User: The target is a uracil-DNA glycosylase-like domain-containing protein from Phycisphaerae, and the binder is a 92-residue minibinder.

Target sequence: MESPVMTSEGLADLEADYRKLVSSICGIPSPPQVCFGQGGAAPRVVFVLGLPNGLHPLDPEGQEKFTQLRSAMQLESDDVYITTVIKTLNLASRPPHPADVRRDRPWLERQLSRLAPEAIVAFGPKVGAMLTSGEIQDCGAGQISSVELEGVQGPIPVHMTHEFTVLTRQGRDEAKAREMWSHLRAVMEAVSP

Starting design: MPRRREEELEEELEEFEEEDDDDEEEGFVYLFFKADDLLEKFGERAEKILDKKIKKFLKKLKEKGFSEESLEVIRDIWRRWKEFHREKRRRR

A model of the two together, with the target as the first chain:
Amino acid sequence: MESPVMTSEGLADLEADYRKLVSSICGIPSPPQVCFGQGGAAPRVVFVLGLPNGLHPLDPEGQEKFTQLRSAMQLESDDVYITTVIKTLNLASRPPHPADVRRDRPWLERQLSRLAPEAIVAFGPKVGAMLTSGEIQDCGAGQISSVELEGVQGPIPVHMTHEFTVLTRQGRDEAKAREMWSHLRAVMEAVSP
Amino acid sequence: MPRRREEELEEELEEFEEEDDDDEEEGFVYLFFKADDLLEKFGERAEKILDKKIKKFLKKLKEKGFSEESLEVIRDIWRRWKEFHREKRRRR
Repeated sequence: MESPVMTSEGLADLEADYRKLVSSICGIPSPPQVCFGQGGAAPRVVFVLGLPNGLHPLDPEGQEKFTQLRSAMQLESDDVYITTVIKTLNLASRPPHPADVRRDRPWLERQLSRLAPEAIVAFGPKVGAMLTSGEIQDCGAGQISSVELEGVQGPIPVHMTHEFTVLTRQGRDEAKAREMWSHLRAVMEAVSP
Repeated sequence: MPRRREEELEEELEEFEEEDDDDEEEGFVYLFFKADDLLEKFGERAEKILDKKIKKFLKKLKEKGFSEESLEVIRDIWRRWKEFHREKRRRR
């Protein structure tokens, strides 16, 4: 039996180095806003957004909704990790530019290699392509693709769904939220009980 | 005035090659902000110059305590950036 979770120490080093690089580039007097993610050290499912909300993947409303979603999926807090493709708003275009993805995606890939989840969920049709191909293009919600990562046995499935804001006040959409739940049920079936 | 414009581009590349690279910020700037423009303008010539500048930059980061894994991420970014521009040139 092989265990891909022997090296959780590397996430701290990667985040610290990324933060130093961003701080160096920006020349700002305060620490840069870097979000490397949050969650368990050996998650079963990793959730990926496109851009962070400052230092965190989600604002307080989003975090509350994510906790409800995690609970509905019957996952414990240590079973999940949430992160972003683009790790800082200090360097990012809005909307994201392909160069932002090229800069940050290799950091995400190393992060995912260390976390080695059973499945990945991409919130938003463009996030799926950023993750699987590095391109900014629409992918169909409900599609399942995969990524192959250095040091991880076999491809990890990537379940694409609607953007997270369909659950929040800003982008509430009941029909898409129902579709999202069906996509997440497929994730529950793909991961071990 | 094509000769003057071409002459100005050659001078830009020569000046870039001669720049002092002792500052780690310049290497990172070249990777993320200037490299794209230079690769677009000068192609393989810029690649060769940037290879040297990025190698020097990585050495300085190693001296500042960056992990080998982080250095490899930066090497990978540069590798992918070079391939992106090589493909772009092949499609012309």

How does the design sit?

Reply: All structures and outcomes here are computed, not measured. The binder's fourth helix lays V73, I77, W81 and F84 along the target stretch from A99 to R110. Binder F28, F57, F66 and I74 gather around target L21. Among the polar contacts, binder S67 and S70 hydrogen-bond to target D17, while binder E69 and R80 form salt bridges with target R114 and E109, respectively.

Each step mutates the parent sequence, meaning the best design so far, and is compared with it.

User: Which direction does predicted binding move with D36E/E69F?

Reply: Downward. In the parent, binder D36 grazes target R102, and E69 rests on target L14 while pairing with R114. Phenylalanine cannot keep that salt bridge, a plausible cost, though the longer acid at 36 may contribute. The variant has no reliable modelled pose.

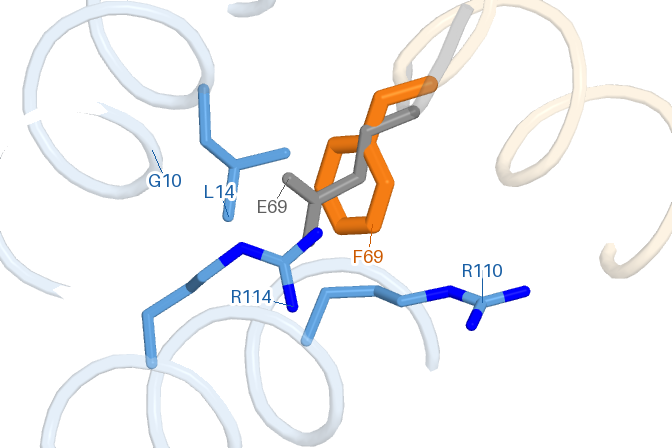
E69F near target G10, L14, R110 and R114, with the old side chain gray, the new one orange and target residues blue. Only one of the repeated predictions is pictured each time, with dashes for its possible hydrogen bonds; the discussion ignores those that don't recur across predictions.

User: What's the predicted binding outcome of F28L/F84R?

Reply: A large reduction, with no dependable placement. Binder F28 covers target L21 and I25, and F84 lies against target R102. Leucine offers less hydrophobic surface, and arginine would face another positive charge. Either could be responsible.

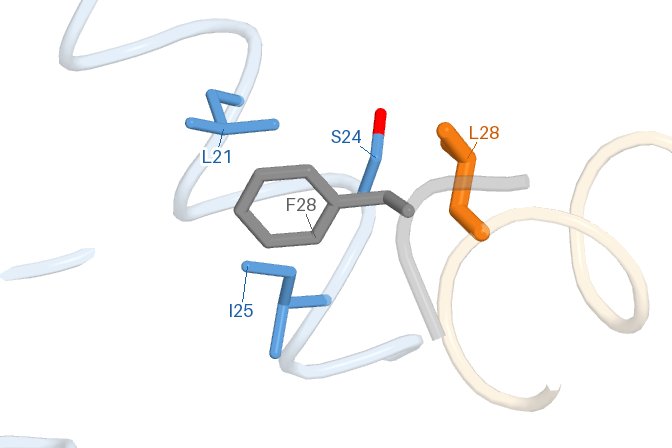
F28L beside target L21, S24 and I25.

User: Tag the predicted binding of E24R/E72Q as better, worse or tie.

Reply: Tie, so the parent stays. Binder residue 24 loses a faint touch on target S24, as neighbouring E25 loses its packing there. Q72 skims target R110 just as the glutamate does. Both positions seem peripheral.

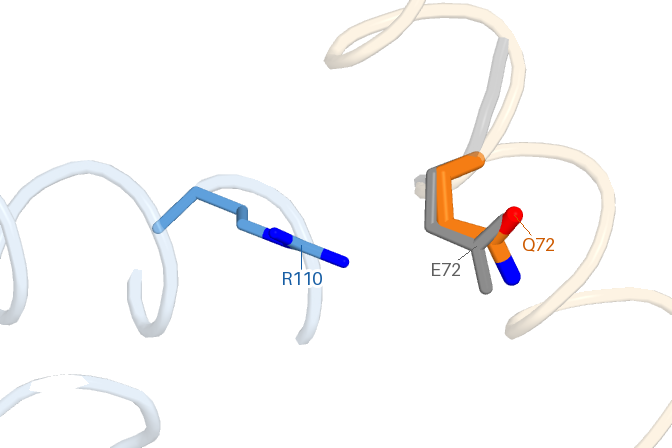
E72Q next to target R110.

User: Would I74M/F84Y likely compromise the binder's hold?

Reply: Yes, a weaker hold is predicted. In the parent, binder I74 meets target L21 and F84 meets R102. Methionine is longer and more flexible, and tyrosine adds a hydroxyl, but with the pose uncertain, the contacts cannot say which matters.

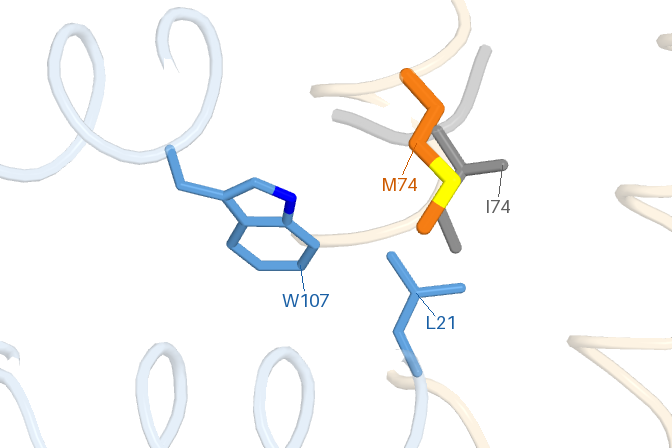
I74M near target L21 and W107.

User: Which way does modelled binding go with S67A/E72K/F84I?

Reply: Down, and no trustworthy pose emerges. Binder S67 hydrogen-bonds to target D17 through both backbone and side chain, and alanine lacks the hydroxyl. Lysine at 72 would bring positive charge near target R110, and isoleucine removes the ring against R102. Any of these might hurt.

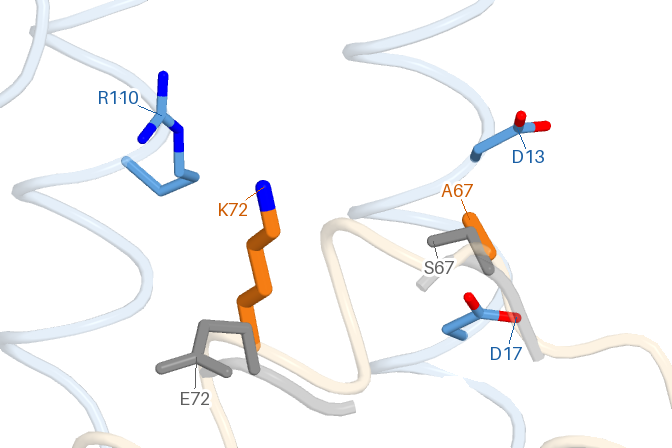
S67A and E72K with target D13, D17 and R110.

User: What outcome is predicted for F28Y/I74V/F84Y?

Reply: A large improvement, making this the parent sequence. Binder Y28 keeps target L21 and I25, adds V22 and hydrogen-bonds to W107. The smaller V74 no longer holds steady contact with the target, while Y84 still lies on R102.

Tyrosine plausibly suits position 28 because its ring covers a hydrophobic patch while its hydroxyl finds a partner, though no mutation is isolated here. F84Y also appears in the unfavorable I74M/F84Y pair, so it does not guarantee a gain.

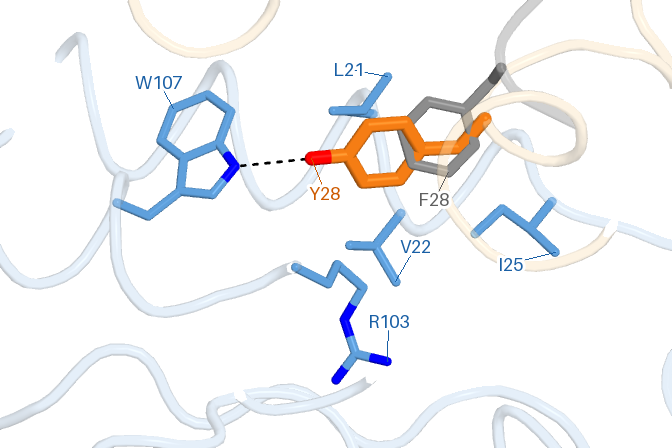
F28Y among target L21, V22, I25, R103 and W107.

User: Better, worse or tie: what is the prediction for G27N?

Reply: Better, and it carries forward. Glycine in this binder loop only brushes target S24, whereas asparagine packs against I25. As a lone mutation it earns the credit, perhaps by adding surface or by restraining a flexible loop.

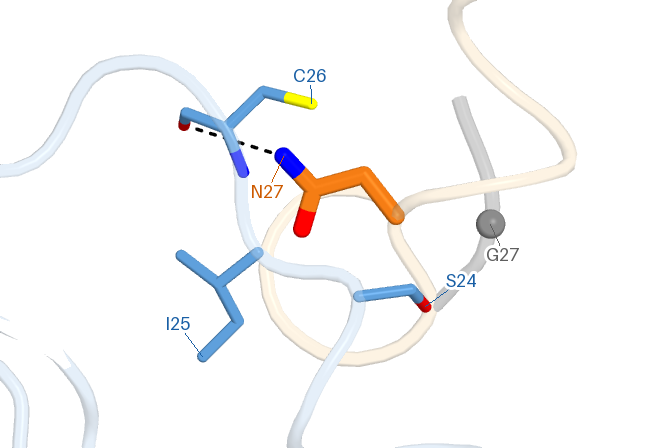
G27N beside target S24, I25 and C26.

User: Would Y28L/S70T/R80H be expected to loosen the hold?

Reply: Yes, greatly, leaving no credible pose. Leucine cannot make binder Y28's hydrogen bond to target W107. Threonine adds a methyl where S70 fits against target D17 and W107, and histidine is unlikely to preserve R80's salt bridge to E109. Leucine at 28 has now featured in two steep drops, although never alone.

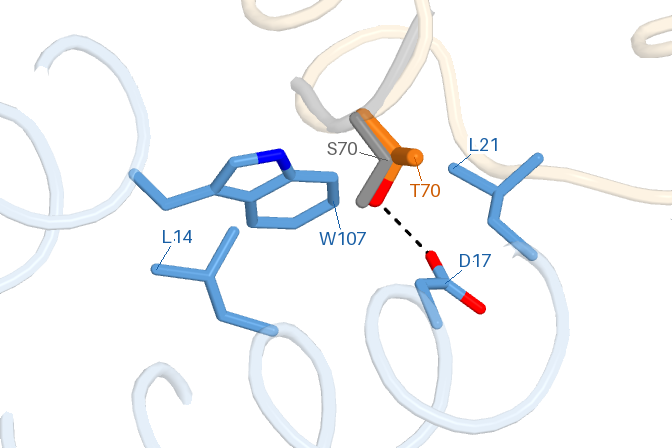
S70T with target L14, D17, L21 and W107.

User: In which direction does D36Q/R80S shift predicted binding?

Reply: Sharply downward, with the placement unresolved. In the current parent, binder D36 forms a salt bridge with target R102, while R80 pairs with E109 and packs on P106. Both replacements are neutral, and serine is also much shorter, so the lost charge pairs and packing are likely causes.

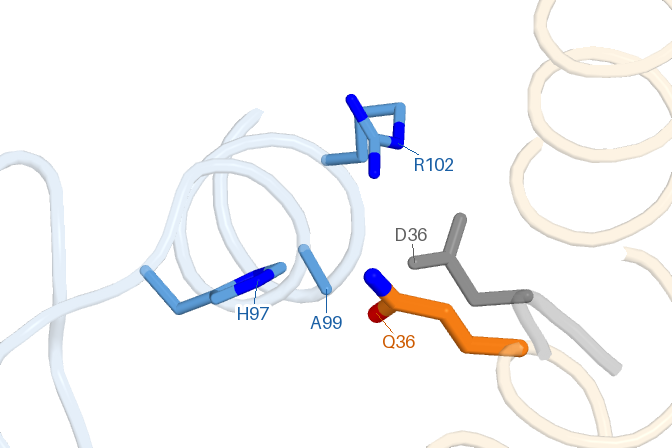
D36Q near target H97, A99 and R102.

User: What's the modelled binding outcome of S67T/I77T?

Reply: An improvement, and both mutations join the parent sequence. Binder T67 retains the hydrogen bonds to target D17 and adds packing on D13, while T77 still sits on P106. Elsewhere, binder Y28 loses touch with target V22, and D76 is no longer close to the like-charged E109. Extra packing or reduced repulsion could explain the gain, but the two mutations cannot be separated.

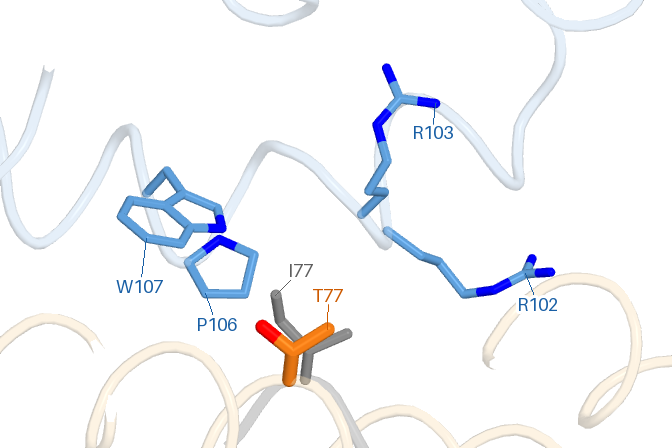
I77T with target R102, R103, P106 and W107.

User: How would you tag E6R/V29L/F33Y for predicted binding?

Reply: Tie, so none is kept. Binder position 6 makes no steady contact either way. L29 retains valine's contacts with target V22, I25 and L91 and adds R103, which binder Y28 loses. F33 has no steady contact in this parent, whereas Y33 packs on target A99 and hydrogen-bonds to D100 and R103. These additions bring no net benefit.

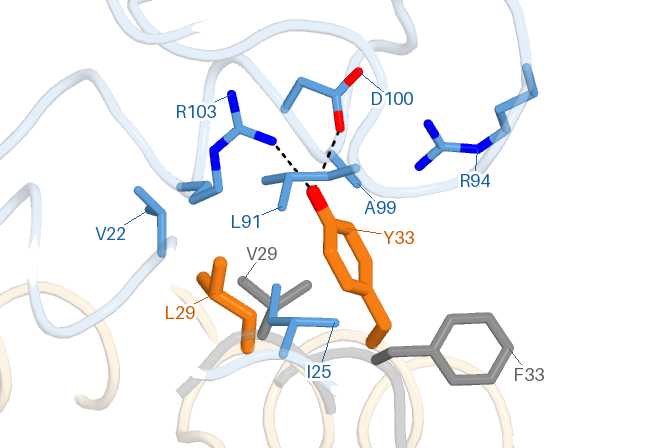
V29L and F33Y with target V22, I25, L91, R94, A99, D100 and R103.

User: Is V73Q/D76E likely to compromise the hold?

Reply: Yes, the prediction is far weaker and lacks a convincing pose. Binder V73 nestles against target P106, W107 and R110, a largely nonpolar spot that probably suits glutamine poorly. D76 only grazes P106, but a longer acid might approach target E109 and be repelled.

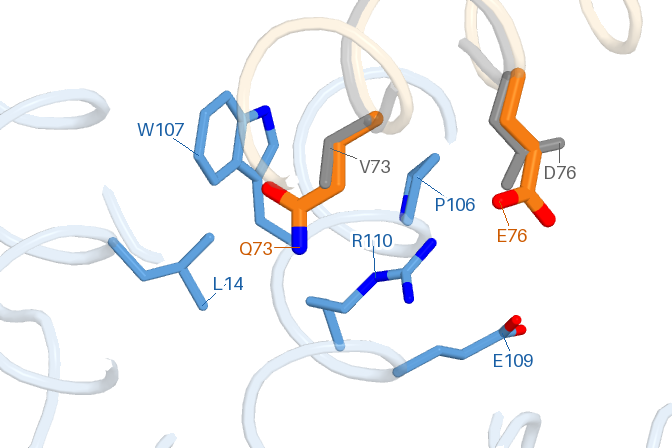
V73Q and D76E, with the variant overlaid on the earlier design's pose, near target L14, P106, W107, E109 and R110.

User: Where does predicted binding move with R80M?

Reply: Downward. Methionine keeps the packing on target P106 and removes a positive charge near R105, but gives up the salt bridge to E109. A new bridge from binder E72 to target R110 does not make up for it. This single mutation suggests that pairing with E109 outweighs the nearby repulsion, consistent with the drops involving histidine and serine here.

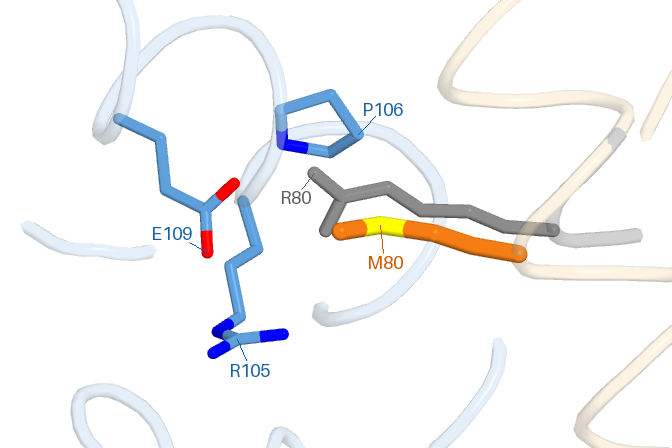
R80M beside target R105, P106 and E109.

User: What binding outcome is expected from F33Y alone?

Reply: No meaningful shift. Where phenylalanine makes no lasting contact, binder Y33 rests on target A99 and hydrogen-bonds to R94, D100 and R103. The contacts don't explain the flat result, though such bonds may simply replace ones to water.

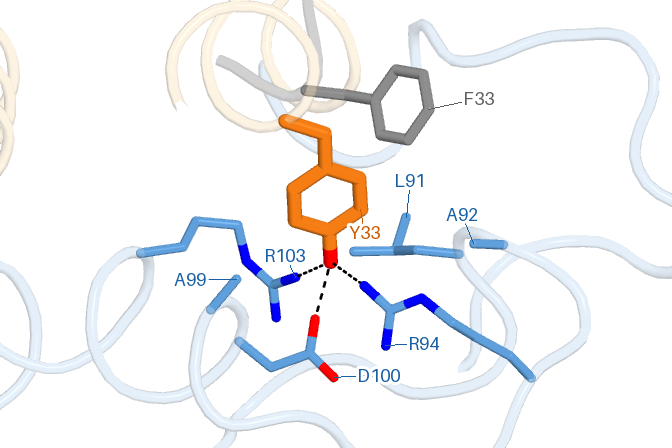
F33Y among target L91, A92, R94, A99, D100 and R103.

User: And the predicted tag for V29L/F33Y?

Reply: Tie, leaving the parent unchanged. Binder Y33 again meets target A99, D100 and R103. L29 keeps I25 but loses valine's contacts with V22 and L91. Since F33Y is neutral alone, leucine appears to add nothing.

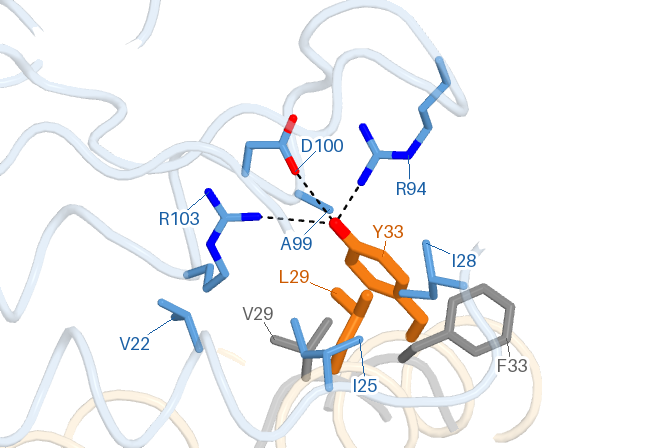
V29L and F33Y with target V22, I25, I28, R94, A99, D100 and R103.

User: Which design is best overall?

Reply: The one carrying G27N/F28Y/S67T/I74V/I77T/F84Y. It has a confidently modelled interface and is predicted to bind far better than the starting design.

Final sequence: MPRRREEELEEELEEFEEEDDDDEEENYVYLFFKADDLLEKFGERAEKILDKKIKKFLKKLKEKGFTEESLEVVRDTWRRWKEYHREKRRRR

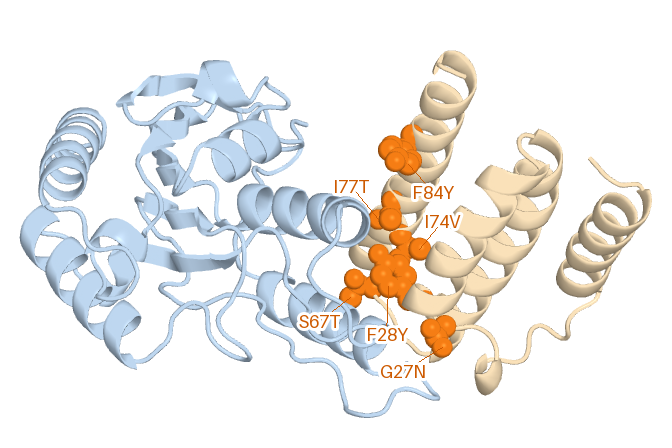
The whole final complex, with the target pale blue, the binder pale orange and side chains that differ from the start as orange spheres.

User: What does this target want from a binder?

Reply: The predictions favor hydrophobic cover over target L21, V22 and I25, supplied by binder Y28, V29, F57, L61 and F66, with asparagine at 27 alongside. Tyrosine at 28 also hydrogen-bonds to target W107. Small hydroxyl side chains, binder T67 and S70, suit target D17. Compact V73 and T77 fit against target P106, while aromatic W81 and Y84 lie along R102.

They also favor complementary charges: binder R80 with target E109, D36 with R102, and E69 with R110 and R114.

The clearest thing to avoid is losing the arginine at 80. Leucine at 28, glutamine at 73, alanine at 67, nonaromatic residues at 84 and neutral ones at 36 or 69 are also suspect, though each appears only in combination. Extra hydrogen bonds from position 33 bring no predicted gain.